# Editing a minibinder against the molybdenum-pterin-binding protein MopA

## The starting interface

The starting design is a 74-residue helical minibinder that lays its third and fourth helices against MopA, a protein from Pseudomonadota, with an acidic tail reaching alongside. All structures and binding effects described here come from computation, and none has been measured in the laboratory.

Target sequence, possibly one domain of the protein: MTVIKIRIDFEGERYIGHGRIQLLELIGEHGSIAQAAKAMGMSYKRAWYLMDEFGAMFTDPLIERQHGGRGGGAAKLTPFGADLVRQYRNMEAQALSVFAKPLASIEKHLARPGKSDPKPAKKPPQSARA

Starting binder: PLIDLEELEKMSPDEAEAVFRRLLKMLESFEDLEEIDEFFEAFQDIRRKFADNPELIRALFRLLRDALGEDDDF

Structure prediction before any mutation:
Amino acid sequence: MTVIKIRIDFEGERYIGHGRIQLLELIGEHGSIAQAAKAMGMSYKRAWYLMDEFGAMFTDPLIERQHGGRGGGAAKLTPFGADLVRQYRNMEAQALSVFAKPLASIEKHLARPGKSDPKPAKKPPQSARA
Amino acid sequence: PLIDLEELEKMSPDEAEAVFRRLLKMLESFEDLEEIDEFFEAFQDIRRKFADNPELIRALFRLLRDALGEDDDF
């Protein structure tokens, strides 16, 4: 199934990317940073860092951490965090709709999925009959 | 408690960077979720103390990114 991933770059090395949105979305679905990290196959340290760095871009928090009696990064999305996910997913859906025809044309030329690319046969010439 | 709040209140920006570098070395060995949570909570406490010093904040994030890996595809 064809998907479009959108990266939005702002000034100051700040950006919104598909992976950060997916992690944020999964945190909301699982109620847990640790479970979201597991679902994406990443370490808890990396998930925490990504959300901390991502959240620092904004004036409002993305996540509400649940303290007391917890373990493993219990959390839920703020209203802003949920809205950011919703808006990003709307952008993905609109892009697929707008570009449906050119995508269909490109898909006709796709090679078989899931295999490694053929290695380029680039070998420097040996010195002359050296 | 990775940072004593009374010590944090007295820290200069240079001391905060030095403390953070030491915490980053400890993070490499942390495996328990509670230890990792304590690290990031300490980092948030430092950032709250130094909220009016964006140059320090950027430097701390750069150190953390270097330690945990950057992924431009994310």

The binder's Leu33, Ile36, Phe40, Leu64 and Leu68 cover a target helix bearing Tyr44, Lys45, Trp48 and Tyr49. Salt bridges ring this patch, and the binder's terminal Phe74 rests against target Gly19, Met40, Met42 and Leu50. Every edit below is to the binder, and each round starts from the running best and is compared with it.

## Helix 3 and the surrounding contacts

Round 1 changes aspartate 37 to tryptophan and phenylalanine 43 to arginine, and the predicted effect on binding is strongly unfavorable. No reliable complex emerges. Binder Asp37 hydrogen-bonds to target Tyr44 and Trp48 and pairs with target Arg65, whereas binder Phe43 only grazes target Asp52. Losing the well-connected carboxylate is the likelier cause, though the edits are not separated.

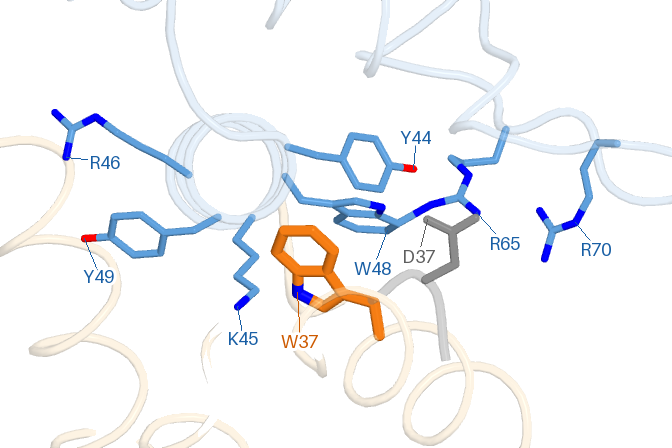
Aspartate 37 to tryptophan, laid onto the earlier pose near target Tyr44, Trp48 and Arg65, with the old side chain gray, the new one orange and target residues blue. Only one of the repeated predictions is pictured each time, with dashes for its possible hydrogen bonds; the text goes by what most predictions agree on, which may be fewer bonds.

The round 2 variant, isoleucine 36 to valine with phenylalanine 40 to arginine, is predicted to bind far worse and is dropped. Its position on the target becomes uncertain. The original isoleucine lies against target Tyr44 and Lys45, and the phenylalanine against Trp48 and Tyr49. Shortening one and charging the other plausibly disrupts this nonpolar center.

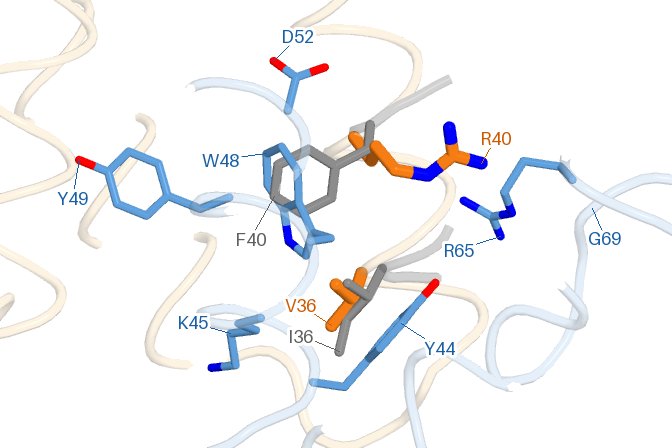
Phenylalanine 40 to arginine and isoleucine 36 to valine, with target Tyr44, Lys45, Trp48 and Tyr49.

In round 3, arginine 65 to tryptophan with phenylalanine 74 to tyrosine compromises predicted affinity. The tryptophan gives up a salt bridge to target Glu53 and only brushes Tyr49. The tyrosine keeps a backbone hydrogen bond to target Arg20 and still meets both methionines, but trades Gly19 and Leu50 for Arg46. Its hydroxyl may suit this greasy pocket poorly.

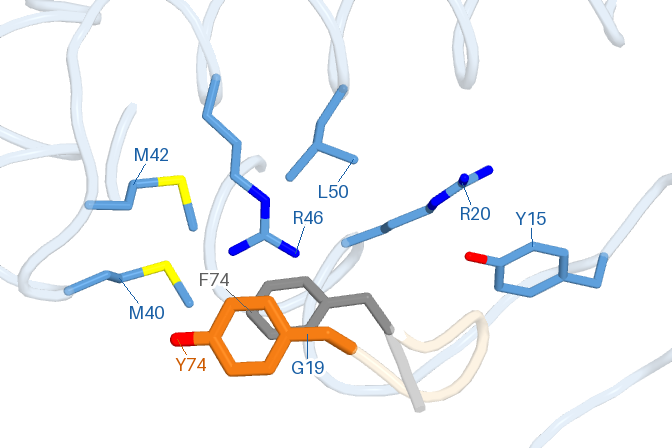
Phenylalanine 74 to tyrosine, with target Gly19, Met40, Met42, Arg46 and Leu50.

Round 4, leucine 27 to arginine with glutamate 41 to valine, is expected to weaken binding greatly. The binder finds no dependable placement. The leucine nestles against target Lys45, where an arginine would meet a like charge, and valine cannot replace the glutamate's salt bridge to target Arg65. Either could be responsible.

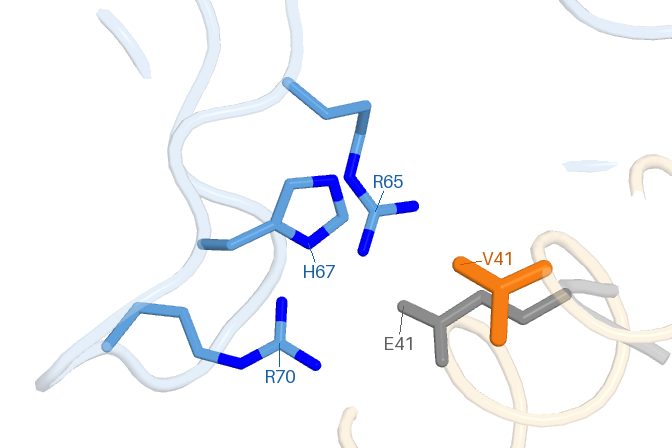
Glutamate 41 to valine, laid onto the earlier pose near target Arg65, His67 and Arg70.

For round 5, isoleucine 36 to leucine with aspartate 37 to isoleucine, the prediction is very unfavorable. No convincing complex forms. Leucine reshapes the side chain facing target Tyr44 and Lys45, while isoleucine can make none of the aspartate's polar bonds. Together with round 1, this suggests that binder position 37 needs its carboxylate.

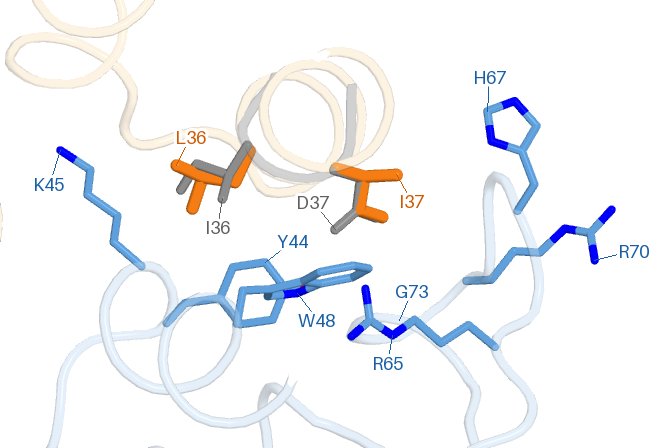
Aspartate 37 to isoleucine and isoleucine 36 to leucine, with target Tyr44, Lys45, Trp48 and Arg65.

## Helix 4 and its neighbors

The round 6 variant, phenylalanine 61 to valine with leucine 68 to valine, is predicted to bind better and becomes the running best. Binder position 61 withdraws from target Glu53 and Ala56, leaving only glancing contacts. Position 68 stays on target Tyr49 and shifts from Lys45 toward Arg46. Binder Phe43 now leans on target Asp52, although binder Arg65 loses its bridge to target Glu53. Smaller side chains may let the helices seat more comfortably, and both valines carry forward.

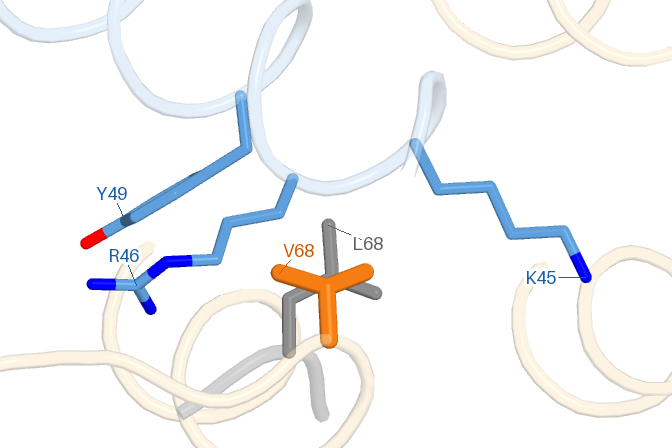
Leucine 68 to valine, with target Lys45, Arg46 and Tyr49.

In round 7, valine 68 to lysine with aspartate 73 to tyrosine lowers predicted affinity. The lysine keeps the contact with target Tyr49 and pairs with Glu53, but sits close to the positive Arg20. The tyrosine lies against target Arg7 where the aspartate forms a salt bridge. Both edits make the binder less negative beside target arginines, which may outweigh the new ion pairs.

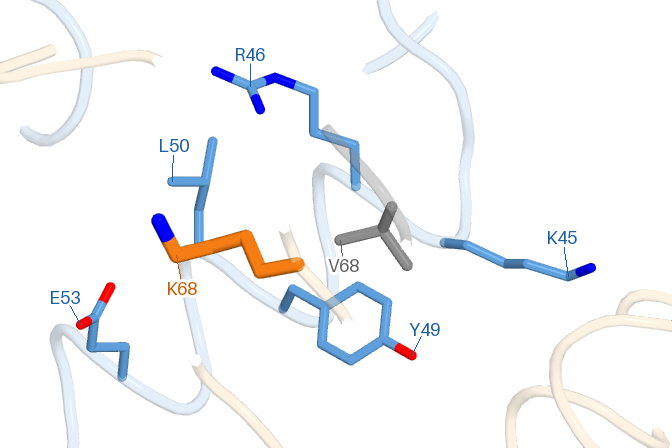
Valine 68 to lysine, with target Arg46, Tyr49 and Glu53.

Round 8, phenylalanine 43 to tyrosine with valine 68 to glutamine, is expected to weaken binding sharply. The tyrosine meets target Asp52 much as before. The glutamine stays on target Tyr49 but swaps packing against Arg46 for a backbone hydrogen bond, and binder Gln44 and Arg65 slip off target Trp48 and Tyr49, respectively. As in round 7, a long polar side chain at binder position 68 may fit poorly.

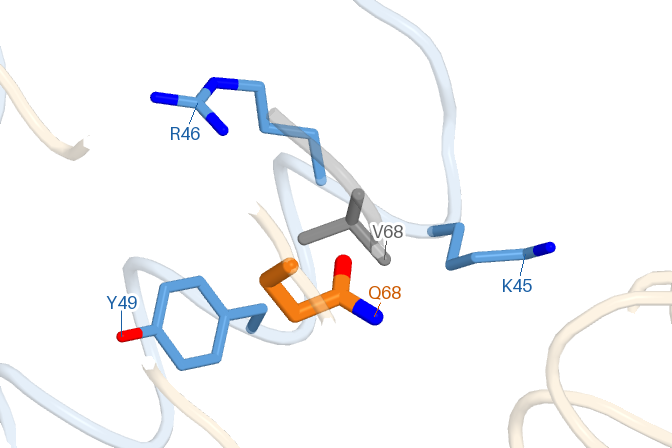
Valine 68 to glutamine, with target Lys45, Arg46 and Tyr49.

Round 9 changes glutamine 44 to asparagine and arginine 65 to leucine, with a strongly unfavorable predicted effect. The binder's placement becomes unreliable. The glutamine rests on target Trp48 and the arginine on target Tyr49. Both replacements are shorter and may fall short of those rings.

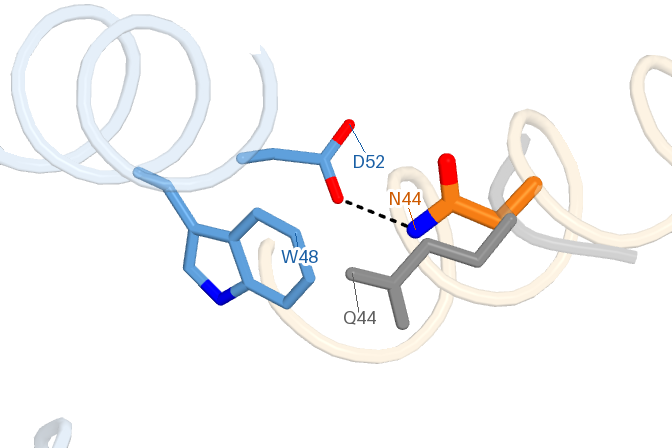
Glutamine 44 to asparagine, with target Trp48 and Asp52.

## The rim of the interface and the terminal pocket

The round 10 variant, leucine 33 to glycine with phenylalanine 74 to isoleucine, is modelled as binding much worse and is dropped. Glycine loses target Gly71 and scarcely reaches Tyr44. Isoleucine leaves target Met40, Met42 and Leu50 to lie against Gly19 and Arg20, with a backbone hydrogen bond to Tyr15. Nonpolar contact thus shrinks at both ends of the interface.

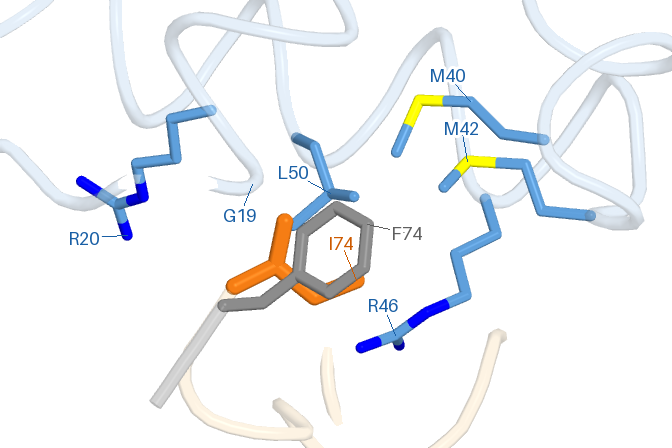
Phenylalanine 74 to isoleucine, with target Gly19, Arg20, Met40, Met42 and Leu50.

In round 11, glutamine 44 to tryptophan with arginine 47 to tyrosine severely compromises predicted affinity. No trustworthy binding arrangement appears. Tryptophan may crowd target Trp48, where the slimmer glutamine fits, and tyrosine cannot reproduce the arginine's salt bridge with target Asp52.

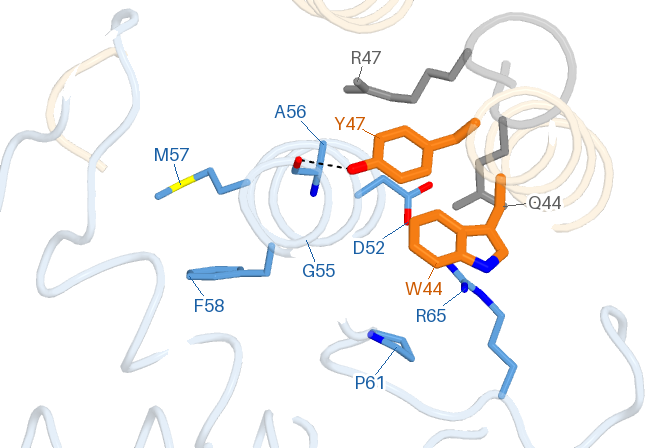
Arginine 47 to tyrosine and glutamine 44 to tryptophan, with target Asp52, Gly55 and Ala56.

Round 12, phenylalanine 30 to lysine with arginine 65 to lysine, is expected to leave binding about as it is, and the edits are not kept. Binder position 30 bonds to target Lys45 through its backbone, which any of these side chains can preserve. At binder position 65, lysine offers a long, flexible chain like arginine's and still covers target Tyr49.

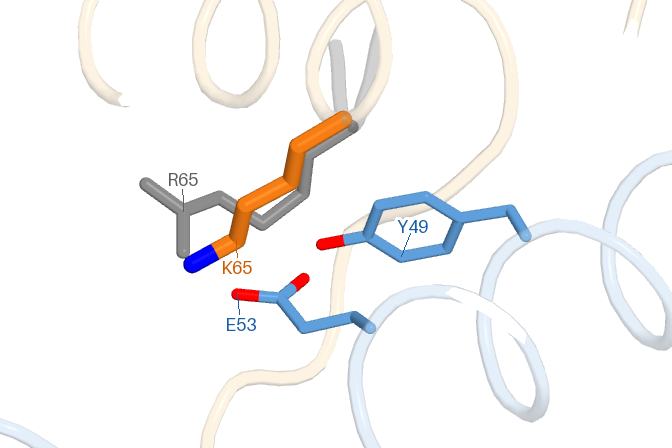
Arginine 65 to lysine, with target Tyr49 and Glu53.

For round 13, glutamate 41 to glutamine with phenylalanine 74 to aspartate, the computed effect is heavily unfavorable. The neutral glutamine loses the salt bridge to target Arg65, and binder Asp37 loses its own as well. The terminal aspartate abandons target Met40, Met42 and Leu50 for Tyr15 and Gly19, consistent with the cost of burying a charge among nonpolar residues.

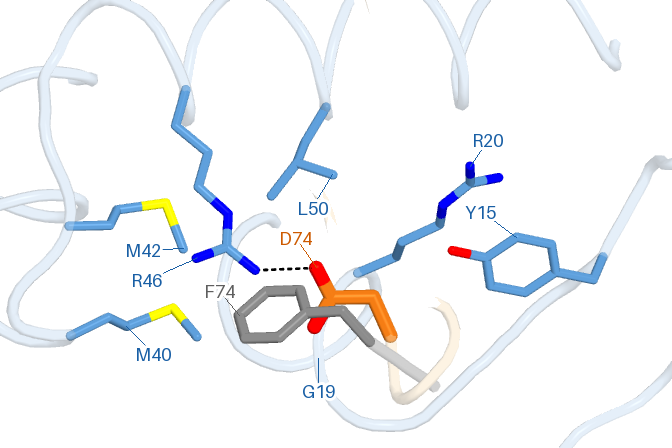
Phenylalanine 74 to aspartate, with target Tyr15, Gly19, Met40, Met42 and Leu50.

The round 14 variant, isoleucine 36 to glutamate with aspartate 73 to glutamine, is predicted to bind far worse and is set aside. It has no well-defined position on the target. Glutamate puts a charge where isoleucine fits against target Tyr44 and Lys45, and glutamine removes the charge paired with target Arg7. The nearby target lysine apparently does not make up for these losses.

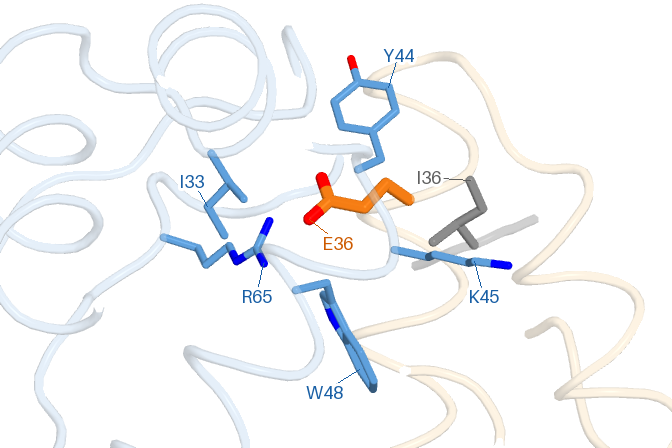
Isoleucine 36 to glutamate, with target Tyr44, Lys45 and Trp48.

In round 15, leucine 33 to tyrosine with leucine 64 to phenylalanine greatly reduces predicted affinity. The tyrosine keeps target Tyr44, adds Ala34 and moves from Gly71 to Gly72, while the phenylalanine remains on target Tyr49. Further contacts form elsewhere, so the contacts do not explain the decline.

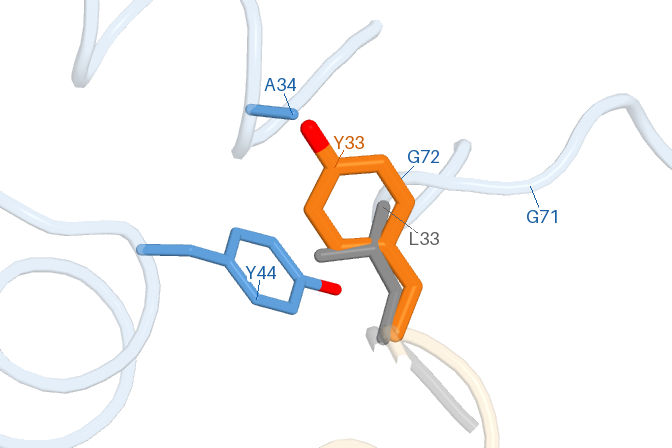
Leucine 33 to tyrosine, with target Ala34, Tyr44, Gly71 and Gly72.

## The aromatic center and the acidic tail

Round 16, phenylalanine 40 to glutamate with arginine 47 to tyrosine, is expected to weaken binding drastically. The complex cannot be modelled with confidence. The phenylalanine spans target Lys45, Trp48 and Tyr49, a surface that probably suits an acid no better than the base of round 2. The salt bridge to target Asp52 is also removed, so the cause remains ambiguous.

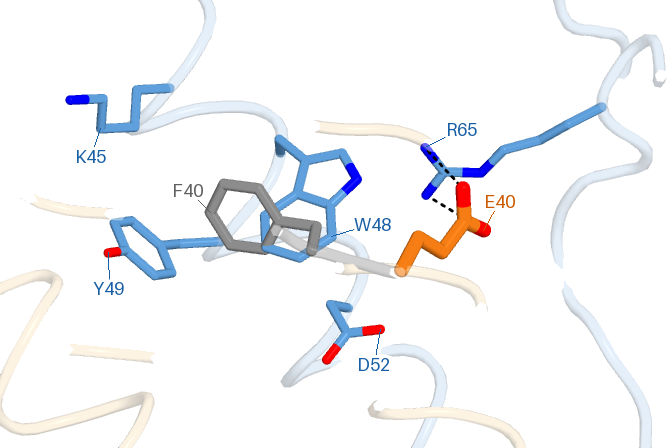
Phenylalanine 40 to glutamate, with target Lys45, Trp48 and Tyr49.

Round 17 changes phenylalanine 30 to methionine and phenylalanine 40 to tyrosine, and the prediction is strongly unfavorable. The methionine retains the backbone bond to target Lys45. The tyrosine stays on target Trp48 and Tyr49 but hydrogen-bonds to the backbone of Lys45 instead of packing against it, and binder Gln44 leaves target Trp48. Since binder position 30 accepts lysine in round 12, the added hydroxyl is the likelier culprit.

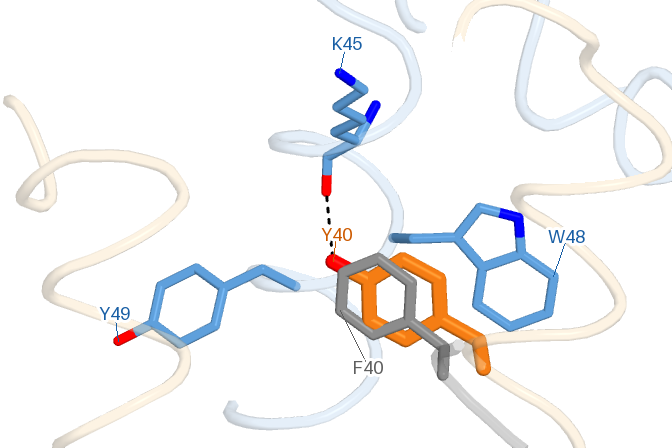
Phenylalanine 40 to tyrosine, with target Lys45, Trp48 and Tyr49.

The round 18 variant, arginine 65 to proline with aspartate 72 to glutamate, is computed to bind much worse and is dropped. Proline still touches target Tyr49, and glutamate just reaches target Arg7 from a position that lacks a stable contact in the running best. The binder shifts, however, losing the Asp37 hydrogen bond to target Trp48 and the Val68 contact with target Tyr49. Proline lacks a backbone amide hydrogen and may distort helix 4.

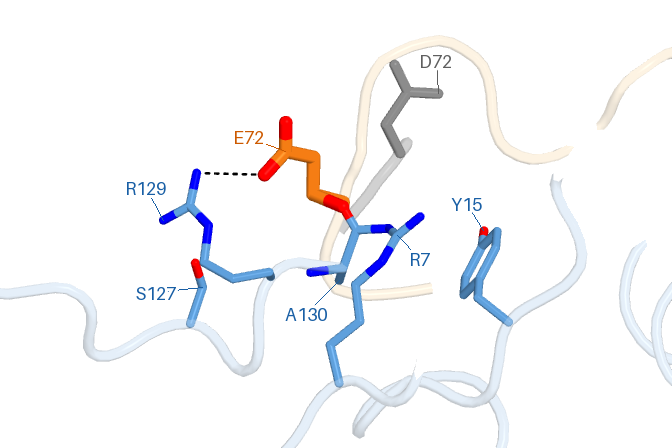
Aspartate 72 to glutamate, with target Arg7 and Tyr15.

In round 19, alanine 67 to tyrosine with glutamate 70 to aspartate boosts predicted affinity, and both edits enter the running best. Alanine has no lasting contact with the target, whereas tyrosine lies along target Lys45 and hydrogen-bonds to it. The aspartate brushes target Arg20, Arg46 and Tyr49, where glutamate only grazes Arg46. The contacts point to the tyrosine, although neither edit is tested alone.

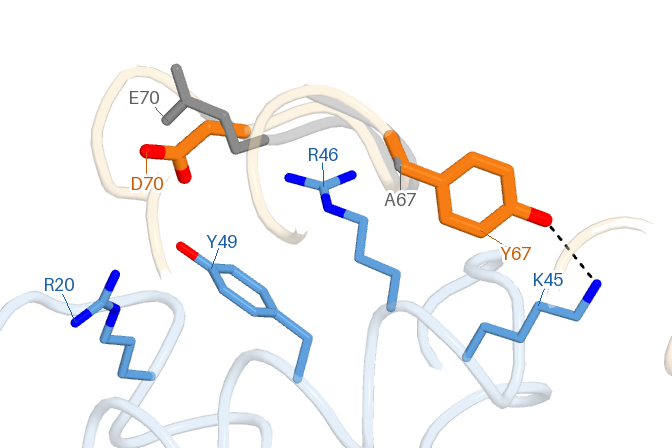
Glutamate 70 to aspartate and alanine 67 to tyrosine, with target Arg20, Lys45, Arg46 and Tyr49.

## The resulting interface

The best design overall combines the edits of rounds 6 and 19, giving the binder Val61, Tyr67, Val68 and Asp70. It has a confidently modelled interface and is predicted to bind far better than the start.

Its sequence is: PLIDLEELEKMSPDEAEAVFRRLLKMLESFEDLEEIDEFFEAFQDIRRKFADNPELIRALVRLLRDYVGDDDDF

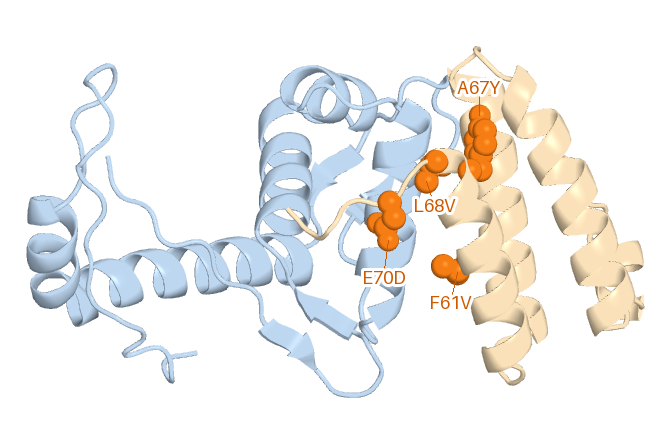
The whole final complex, with the target pale blue, the binder pale orange and the side chains that differ from the start as orange spheres.

## What MopA wants from a binder

Because the edits come in pairs, preferences at single positions are inferences. The predictions favor closely fitted nonpolar cover over target Tyr44, Lys45, Trp48 and Tyr49, supplied by binder Leu27, Leu33, Ile36, Phe40, Leu64 and a compact Val68. Binder Tyr67 adds both packing and a hydrogen bond at target Lys45, while Phe74 fills the separate pocket of target Met40, Met42 and Leu50.

Around this center, the predictions favor complementary charges: binder Asp37 and Glu41 for target Arg65, binder Arg47 for target Asp52 and Glu53, and an acidic tail for target Arg7 and Arg46. Binder Gln44 suits the gap beside target Trp48 and Asp52, position 61 can be small, and position 65 accepts arginine or lysine.

They disfavor charges at binder positions 36, 40, 68 and 74, hydroxyls on Phe40 or Phe74, extra bulk at 33 and 64 together, proline within helix 4, and removal of the charges at 37, 41, 47 and 73. A new hydrogen bond or salt bridge does not by itself signal better predicted binding, especially when existing packing is lost.